# Mutating a nanobody against heme-binding protein

Target, heme-binding protein: MAISLDEANKIVAGAIAKANELNIKINVAVVDAGGRLLAFNRMDGAIWGGAYGSQGKAVASAAFGRSSGELQERSESPIMKGILSAEGGHGIPSQGGLPVRRNGVVDGAVGVGGGTSQEDEDCSAAGIATIS

Starting nanobody, numbered sequentially like the target: EVQLVESGGGLVQPGGSLRLSCAASGFTGRIYYMAWFRQAPGKEREFVAESQLSYITFYGASVVGRFTMSRDDSKNTVYLQMNSLRAEDTAVYYCAAEGGSSLSPEYDYWGQGTLVTVSS

The predicted pose of the binder on its target:
């Protein structure tokens, strides 16, 4: 089932709620299964470079159906570099993104930037939990 | 060697409950995704539930509201609490986990399965 706008907005709100709990400032992006943007918010005080980081982590997660943290260990491999280059360089295989997987199907992904790598992933997970 | 071992299957009356367990061993890193699948005789394997990290769970439409999946990361164990069981829930239940070595999303590891029979 595709991620609706209502679901994407819930994910964004949940990620930001977690960021507030952690006392960090984030960018959060939600993309569909094709890696196209559904929703995005940047918190006041978050670094604007994170707009690209959060979206890139989401794109990578959607493209591979895996967390961008799992991809990070292979980010320097020829196949990873080749795929991301062929995709257009938008995917960022760095921890902080998670696929939205439902019934074994990747319906999209969430990406977060602004905290530590683990904090970013925690925010993404908290966002997804709002629609589980 | 990575292993998944299911337990807790058995015979139960309609309306009853069972709790399945799946213990994971031999993993060297975090296990992001663990899932339950089931297969009835002559049918294709059916998705039941997936636990993503410790906090995110999704359910198949046929079991939502009746089954609850939970996870104990300290023991690398997932559970499936099956309530309000029906004859249609009769199947071999399989535990699966994603190993993370492939670039594609797939469950790399599968248990041997545990049989659940729901009959009066």
């Amino acid at each position: 089932m595709a991620i609706s706008l209502d679901e994407a907005n819930k994910i964004v709100a949940g990620a930001i709620a977690k960021a507030n709990e952690l006392n960090i400032k984030i960018n959060v992006a939600v993309v569909d299964a094709g890696g196209r943007l559904l929703a995005f918010n940047r918190m006041d005080g978050a670094i604007w470079g994170g707009a690209y980081g959060s979206q890139g982590k989401a794109v990578a997660s959607a493209a591979f159906g895996r967390s961008s943290g799992e991809l990070q260990e292979r980010s320097e491999s020829p196949i990873m570099k080749g795929i991301l280059s062929a995709e257009g360089g938008h995917g960022i295989p760095s921890q902080g993104g998670l696929p939205v997987r439902r019934n074994g199907v990747v319906d999209g992904a969430v990406g977060v930037g602004g905290g530590t790598s683990q904090e970013d992933e925690d925010c993404s997970a908290a966002g997804i939990a709002t629609i589980s | 060697e990575v292993q998944l071992v299911e337990s807790g299957g058995g015979l139960v009356q309609p309306g009853g409950s069972l709790r399945l367990s799946c213990a994971a061993s031999g993993f060297t890193g975090r296990i992001y995704y663990m899932a339950w699948f089931r297969q009835a005789p002559g049918k294709e394997r059916e998705f039941v539930a997936e636990s993503q990290l410790s906090y995110i769970t999704f359910y198949g439409a046929s079991v939502v509201g009746r089954f609850t999946m939970s996870r104990d990361d300290s023991k690398n164990t997932v559970y499936l609490q099956m309530n309000s069981l029906r004859a249609e829930d009769t199947a071999v239940y399989y535990c699966a986990a994603e190993g993370g070595s492939s670039l594609s999303p797939e469950y790399d590891y599968w248990g041997q399965g545990t049989l659940v029979t729901v009959s009066s």

Every structure and outcome here comes from computation, not from laboratory measurement.

## Mutant 1

Problem: The binder's CDR3 rests Leu103 against the target's Phe64, Arg74 and Ile79, and Pro105 against its Gly65. What follows from mutating leucine 103 to aspartate and proline 105 to leucine?

Solution: The pair is predicted to impair binding, and no reliable complex emerges. Lost hydrophobic packing or a looser loop could be responsible.

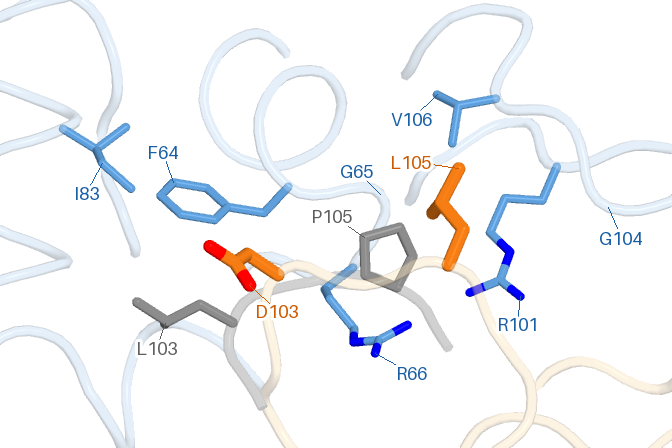
Leucine 103 to aspartate and proline 105 to leucine near target Phe64 and Gly65, with old side chains gray, new ones orange and the target blue. In every panel, a dashed line is a polar contact in that particular model; a bond that most other predictions lack is treated as absent in the text.

## Mutant 2

Problem: In CDR2, Phe58 lies against the target's Arg101, Arg102, Ile128 and Ser132. Does phenylalanine 58 to glutamate help?

Solution: It is predicted to be damaging and leaves the docking uncertain. Despite the arginines, this patch seems to prefer a hydrophobic ring to a negative charge.

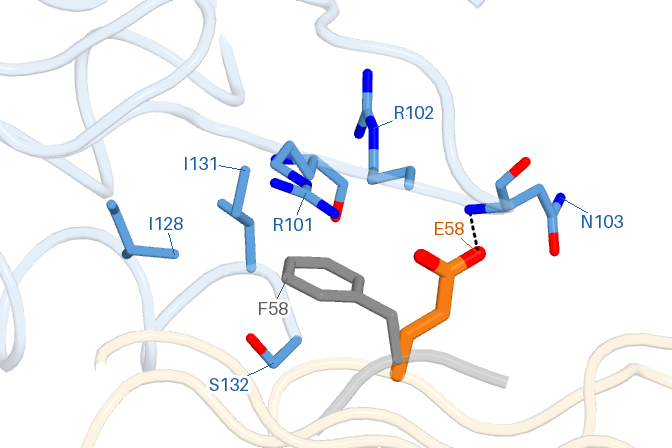
Phenylalanine 58 to glutamate beside target Arg101, Arg102 and Ile128.

## Mutant 3

Problem: Gln52 in CDR2 hydrogen-bonds to the backbone of target Arg101. How does glutamine 52 to aspartate fare?

Solution: The mutant is a poorer predicted binder, with no dependable placement. Aspartate is shorter and lacks an amide donor, so it probably cannot keep that bond.

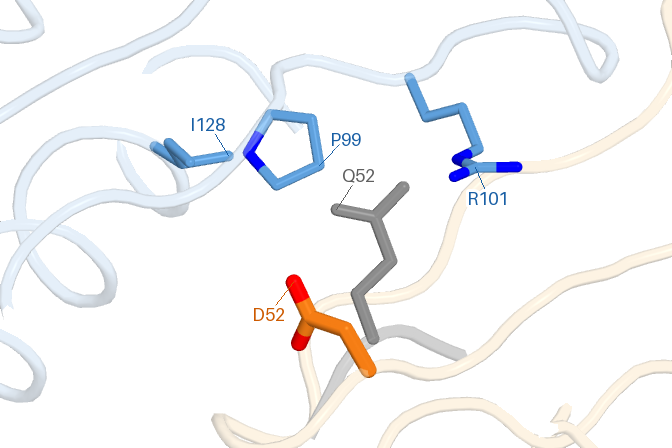
Glutamine 52 to aspartate near target Pro99 and Arg101.

## Mutant 4

Problem: The binder's Thr57 grazes target Ser132, and its Tyr107 grazes target Arg101. What about threonine 57 to arginine with tyrosine 107 to histidine?

Solution: Together they are predicted to impair binding, and the model finds no convincing fit. Such faint original contacts do not explain why.

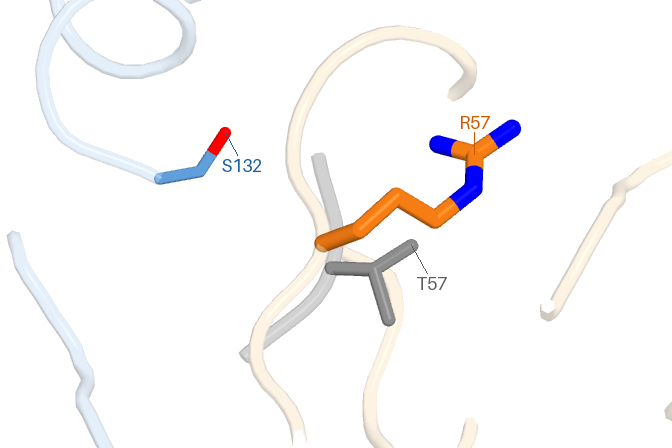
Threonine 57 to arginine beside target Ser132.

## Mutant 5

Problem: Glu98 in CDR3 forms salt bridges with target Arg66 and Arg101, and sits near target Glu70. What does glutamate 98 to isoleucine do?

Solution: It is predicted to improve binding, making this the best design so far. Ile98 packs against target Arg66, while binder Pro105 gains a backbone hydrogen bond with target Arg101. Relief from Glu70's repulsion may outweigh the lost salt bridges.

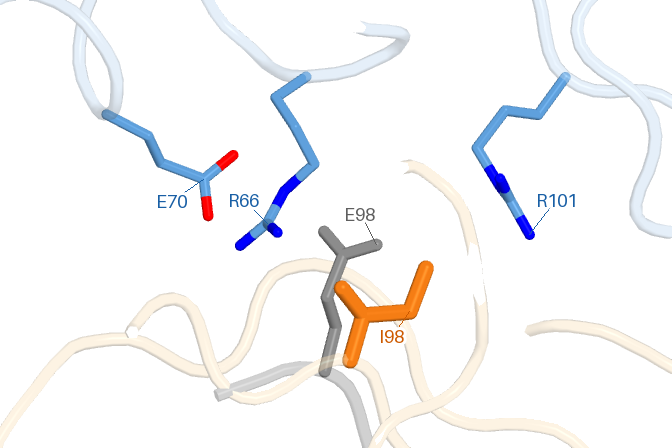
Glutamate 98 to isoleucine among target Arg66, Glu70 and Arg101.

## Mutant 6

Problem: With Ile98 carried forward, binder Pro105 touches target Gly65 and bonds through its backbone to target Arg101. Is proline 105 to serine useful?

Solution: The mutation is predicted to be damaging, although serine keeps both interactions. The contacts offer no explanation; perhaps proline's rigidity holds CDR3 in shape.

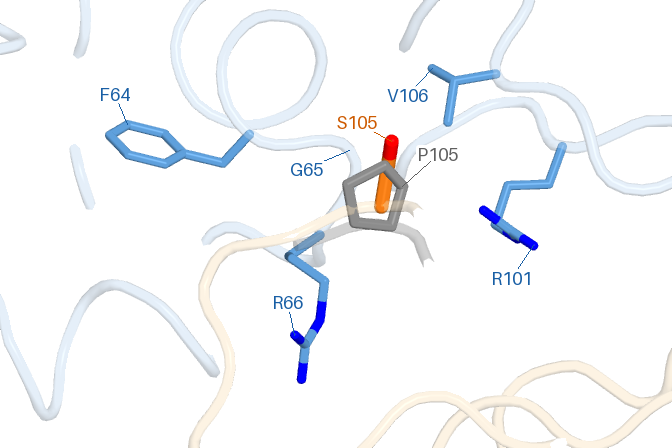
Proline 105 to serine near target Gly65 and Arg101.

## Mutant 7

Problem: Binder Leu103 now nestles against target Phe64, Arg74 and Met80. What happens with leucine 103 to glycine?

Solution: The result is a far poorer predicted binder that lacks a trustworthy pose. Glycine has no side chain to cover this largely hydrophobic patch, suggesting that leucine is an anchor.

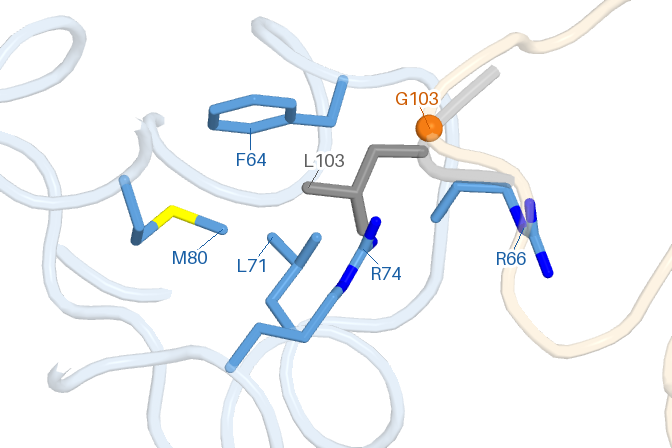
Leucine 103 to glycine beside target Phe64, Arg74 and Met80.

## Mutant 8

Problem: Binder Tyr55 leans on target Ala125, and the backbone of binder Ser104 hydrogen-bonds to target Arg66. How do tyrosine 55 to arginine and serine 104 to aspartate fare together?

Solution: They are predicted to impair binding. Asp104 keeps the backbone bond. Arg55 forms a salt bridge with target Asp122 but approaches the positive Lys18, and binder Tyr32 loses its hydrogen bond to target Glu121. Repulsion may contribute, though neither mutation is isolated.

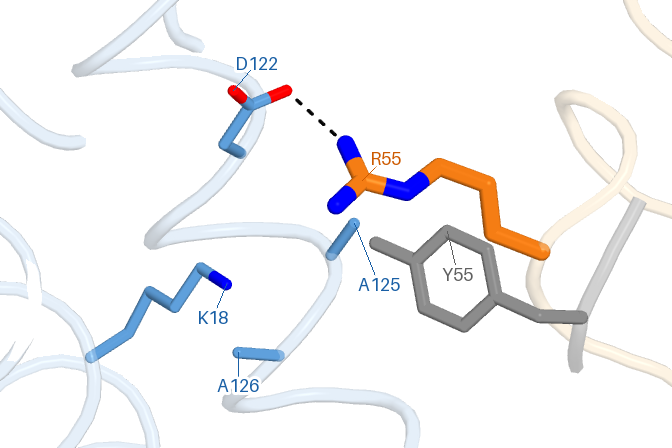
Tyrosine 55 to arginine near target Lys18, Asp122 and Ala125.

## Mutant 9

Problem: Tyr107 in CDR3 now hydrogen-bonds to target Arg101. What comes of tyrosine 107 to arginine?

Solution: It is predicted to be severely damaging, with no credible docking. The tyrosine's fit probably matters, and a positive charge beside Arg101 may add repulsion.

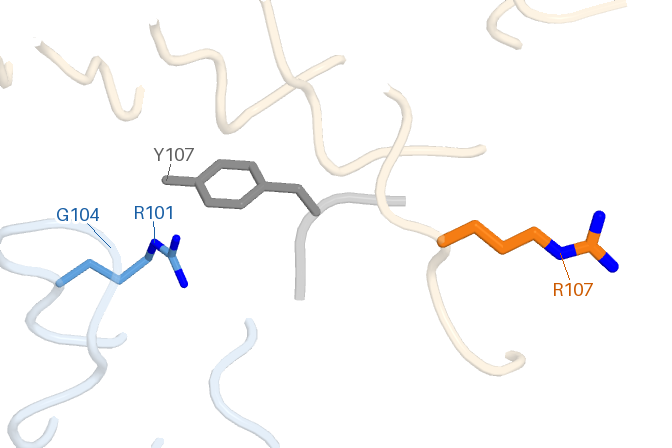
Tyrosine 107 to arginine, overlaid on the earlier pose, near target Arg101 and Gly104.

## Mutant 10

Problem: Binder Leu103 covers target Phe64, Arg74 and Met80, while binder Asp108 only brushes target Arg66. What about leucine 103 to glutamate with aspartate 108 to proline?

Solution: The combination is predicted to impair binding greatly, leaving the complex uncertain. This fits a need for hydrophobic bulk at 103, although proline could also distort the loop.

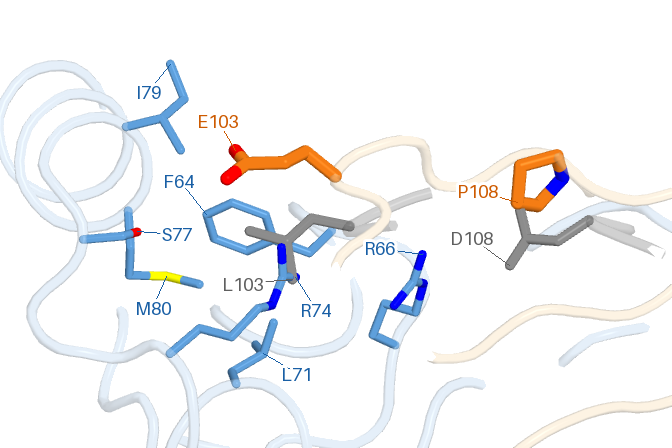
Leucine 103 to glutamate and aspartate 108 to proline near target Phe64, Arg66 and Arg74.

## Mutant 11

Problem: Binder Tyr55 still rests on target Ala125. What is the effect of tyrosine 55 to aspartate?

Solution: It is predicted to be tolerated, without displacing the best design so far. Asp55 makes no lasting contact, and the binder's Arg30 and Tyr32 lose their bonds to target Glu121. The tyrosine's packing appears dispensable.

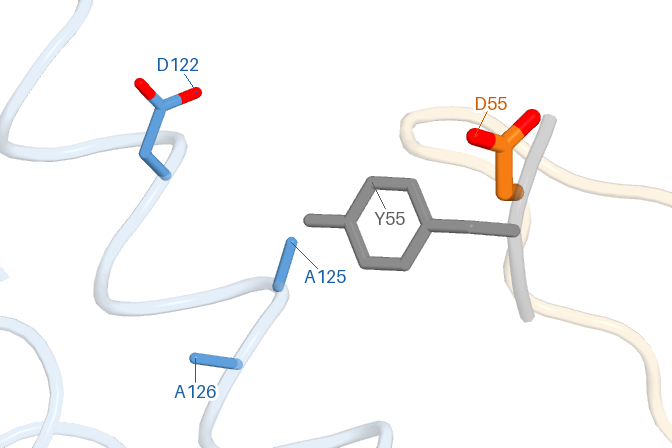
Tyrosine 55 to aspartate near target Asp122, Ala125 and Ala126.

## Mutant 12

Problem: Binder Phe58 now spans target Arg102, Ile128, Ile131 and Ser132. How does phenylalanine 58 to histidine compare?

Solution: This is a poorer predicted binder. His58 keeps touching target Arg102 and hydrogen-bonds to the backbone of target Asn103, but leaves the isoleucines. As with glutamate, a polar side chain seems a weak substitute for phenylalanine.

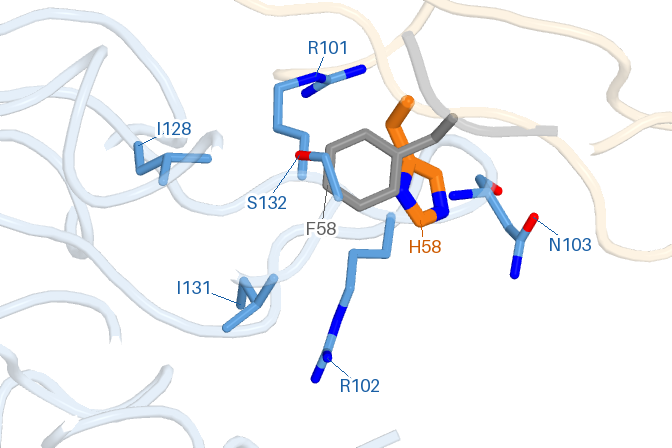
Phenylalanine 58 to histidine among target Arg102, Asn103, Ile128 and Ile131.

## Mutant 13

Problem: Tyr32 in CDR1 contacts target Ser67, Glu70 and Leu98 and hydrogen-bonds to Glu121. Binder Gly100 skims target Arg66 and Arg74. What do tyrosine 32 to arginine and glycine 100 to glutamine bring?

Solution: The pair is predicted to be advantageous and joins Ile98 in the best design so far. Arg32 forms a salt bridge with target Glu121 as binder Arg30 loses its own. Gln100 makes only glancing contact, and Ile98 stops packing on target Arg66. A positive charge plausibly suits this acidic spot, but either mutation could supply the gain.

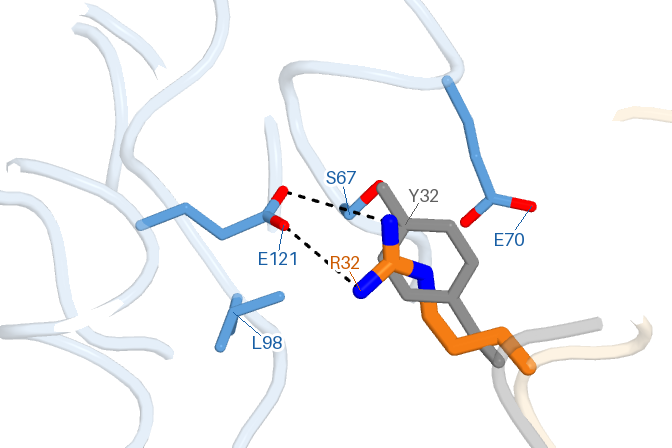
Tyrosine 32 to arginine near target Ser67, Glu70 and Glu121.

## Mutant 14

Problem: Binder Ile98 now just brushes target Arg66 and Arg101, while binder Tyr107 hydrogen-bonds to that Arg101 and lies against target Gly104. What follows from isoleucine 98 to asparagine with tyrosine 107 to aspartate?

Solution: Predicted binding is badly impaired, and no reliable arrangement appears. Tyrosine's reach and ring may matter more than charge at 107, though Asn98 could share the blame.

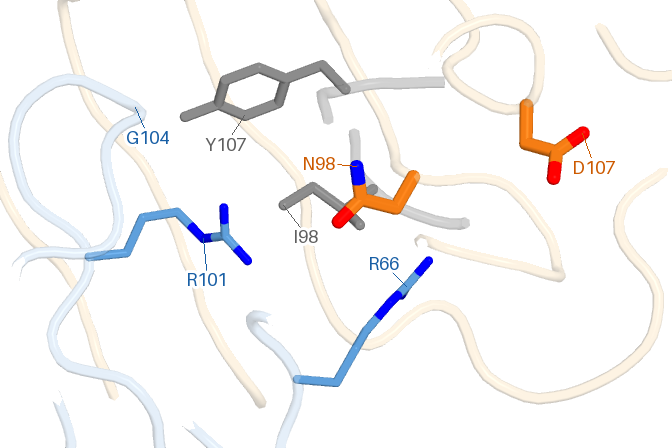
Isoleucine 98 to asparagine and tyrosine 107 to aspartate near target Arg66, Arg101 and Gly104.

## Mutant 15

Problem: Neither Ile31 in CDR1 nor Ser54 in CDR2 touches the target consistently. What do isoleucine 31 to proline and serine 54 to proline do?

Solution: They yield a better predicted binder, and both enter the best design so far. Pro31 makes no steady contact, but Pro54 packs against target Glu121 and Ala125. Binder Arg32 adds a salt bridge to target Glu70 and a hydrogen bond to Ser67. Stiffer loops or the new packing may help, with each proline's share unknown.

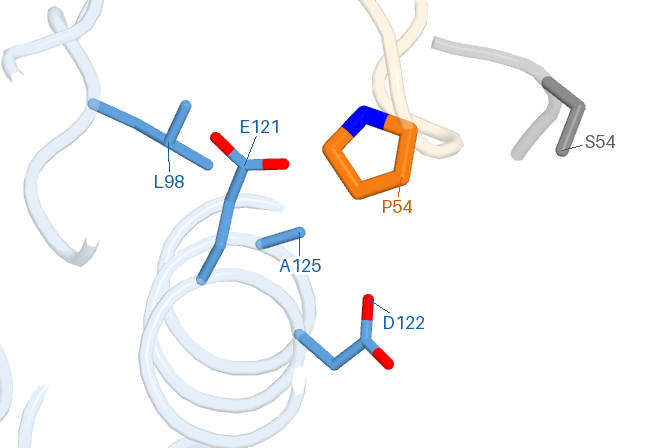
Serine 54 to proline near target Glu121 and Ala125, with the old binder overlaid on the new pose.

## Mutant 16

Problem: The backbone of binder Ser101 hydrogen-bonds to target Arg74. Does serine 101 to arginine matter?

Solution: It is predicted to be tolerated and is not carried forward. The bond persists, presumably because it does not depend on the side chain.

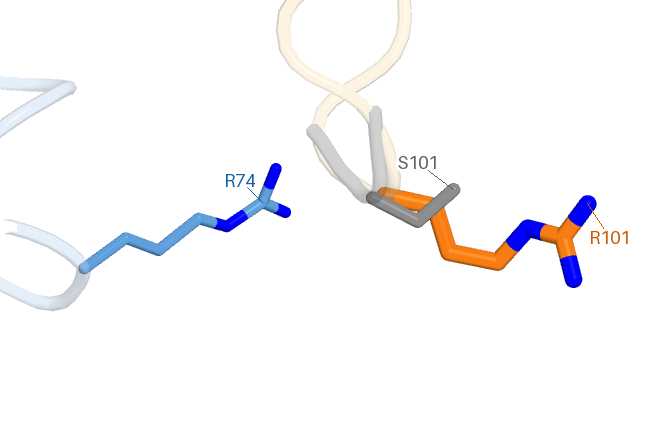
Serine 101 to arginine beside target Arg74.

## What this target wants

The overall best is mutant 15, a far better predicted binder than the start, carrying Pro31, Arg32, Pro54, Ile98 and Gln100.

Final sequence: EVQLVESGGGLVQPGGSLRLSCAASGFTGRPRYMAWFRQAPGKEREFVAESQLPYITFYGASVVGRFTMSRDDSKNTVYLQMNSLRAEDTAVYYCAAIGQSSLSPEYDYWGQGTLVTVSS

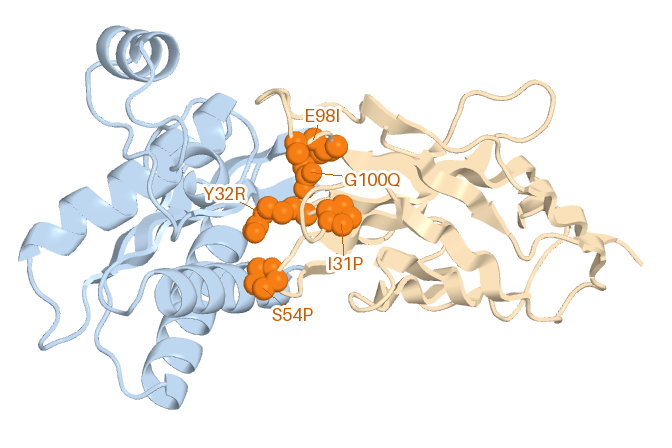
The final complex, with the target pale blue, the binder pale orange and mutated side chains as orange spheres.

The predictions favor hydrophobic anchors on the binder: Leu103 against target Phe64, Leu71 and Arg74, and Phe58 against target Ile128 and Ile131. Around target Arg101, they favor the binder's Gln52, Pro105 and Tyr107, with isoleucine rather than glutamate at 98. Binder Arg32, bridging target Glu70 and Glu121, and binder Pro54, on the helix bearing Ala125, also appear well suited, though each arrived with another mutation. Binder positions 55 and 101 allow some variation.

The predictions argue against making either anchor polar, shrinking Leu103, or replacing Pro105 or Tyr107. They also discourage adding acids simply because target arginines are nearby: shape and packing seem to count for more there.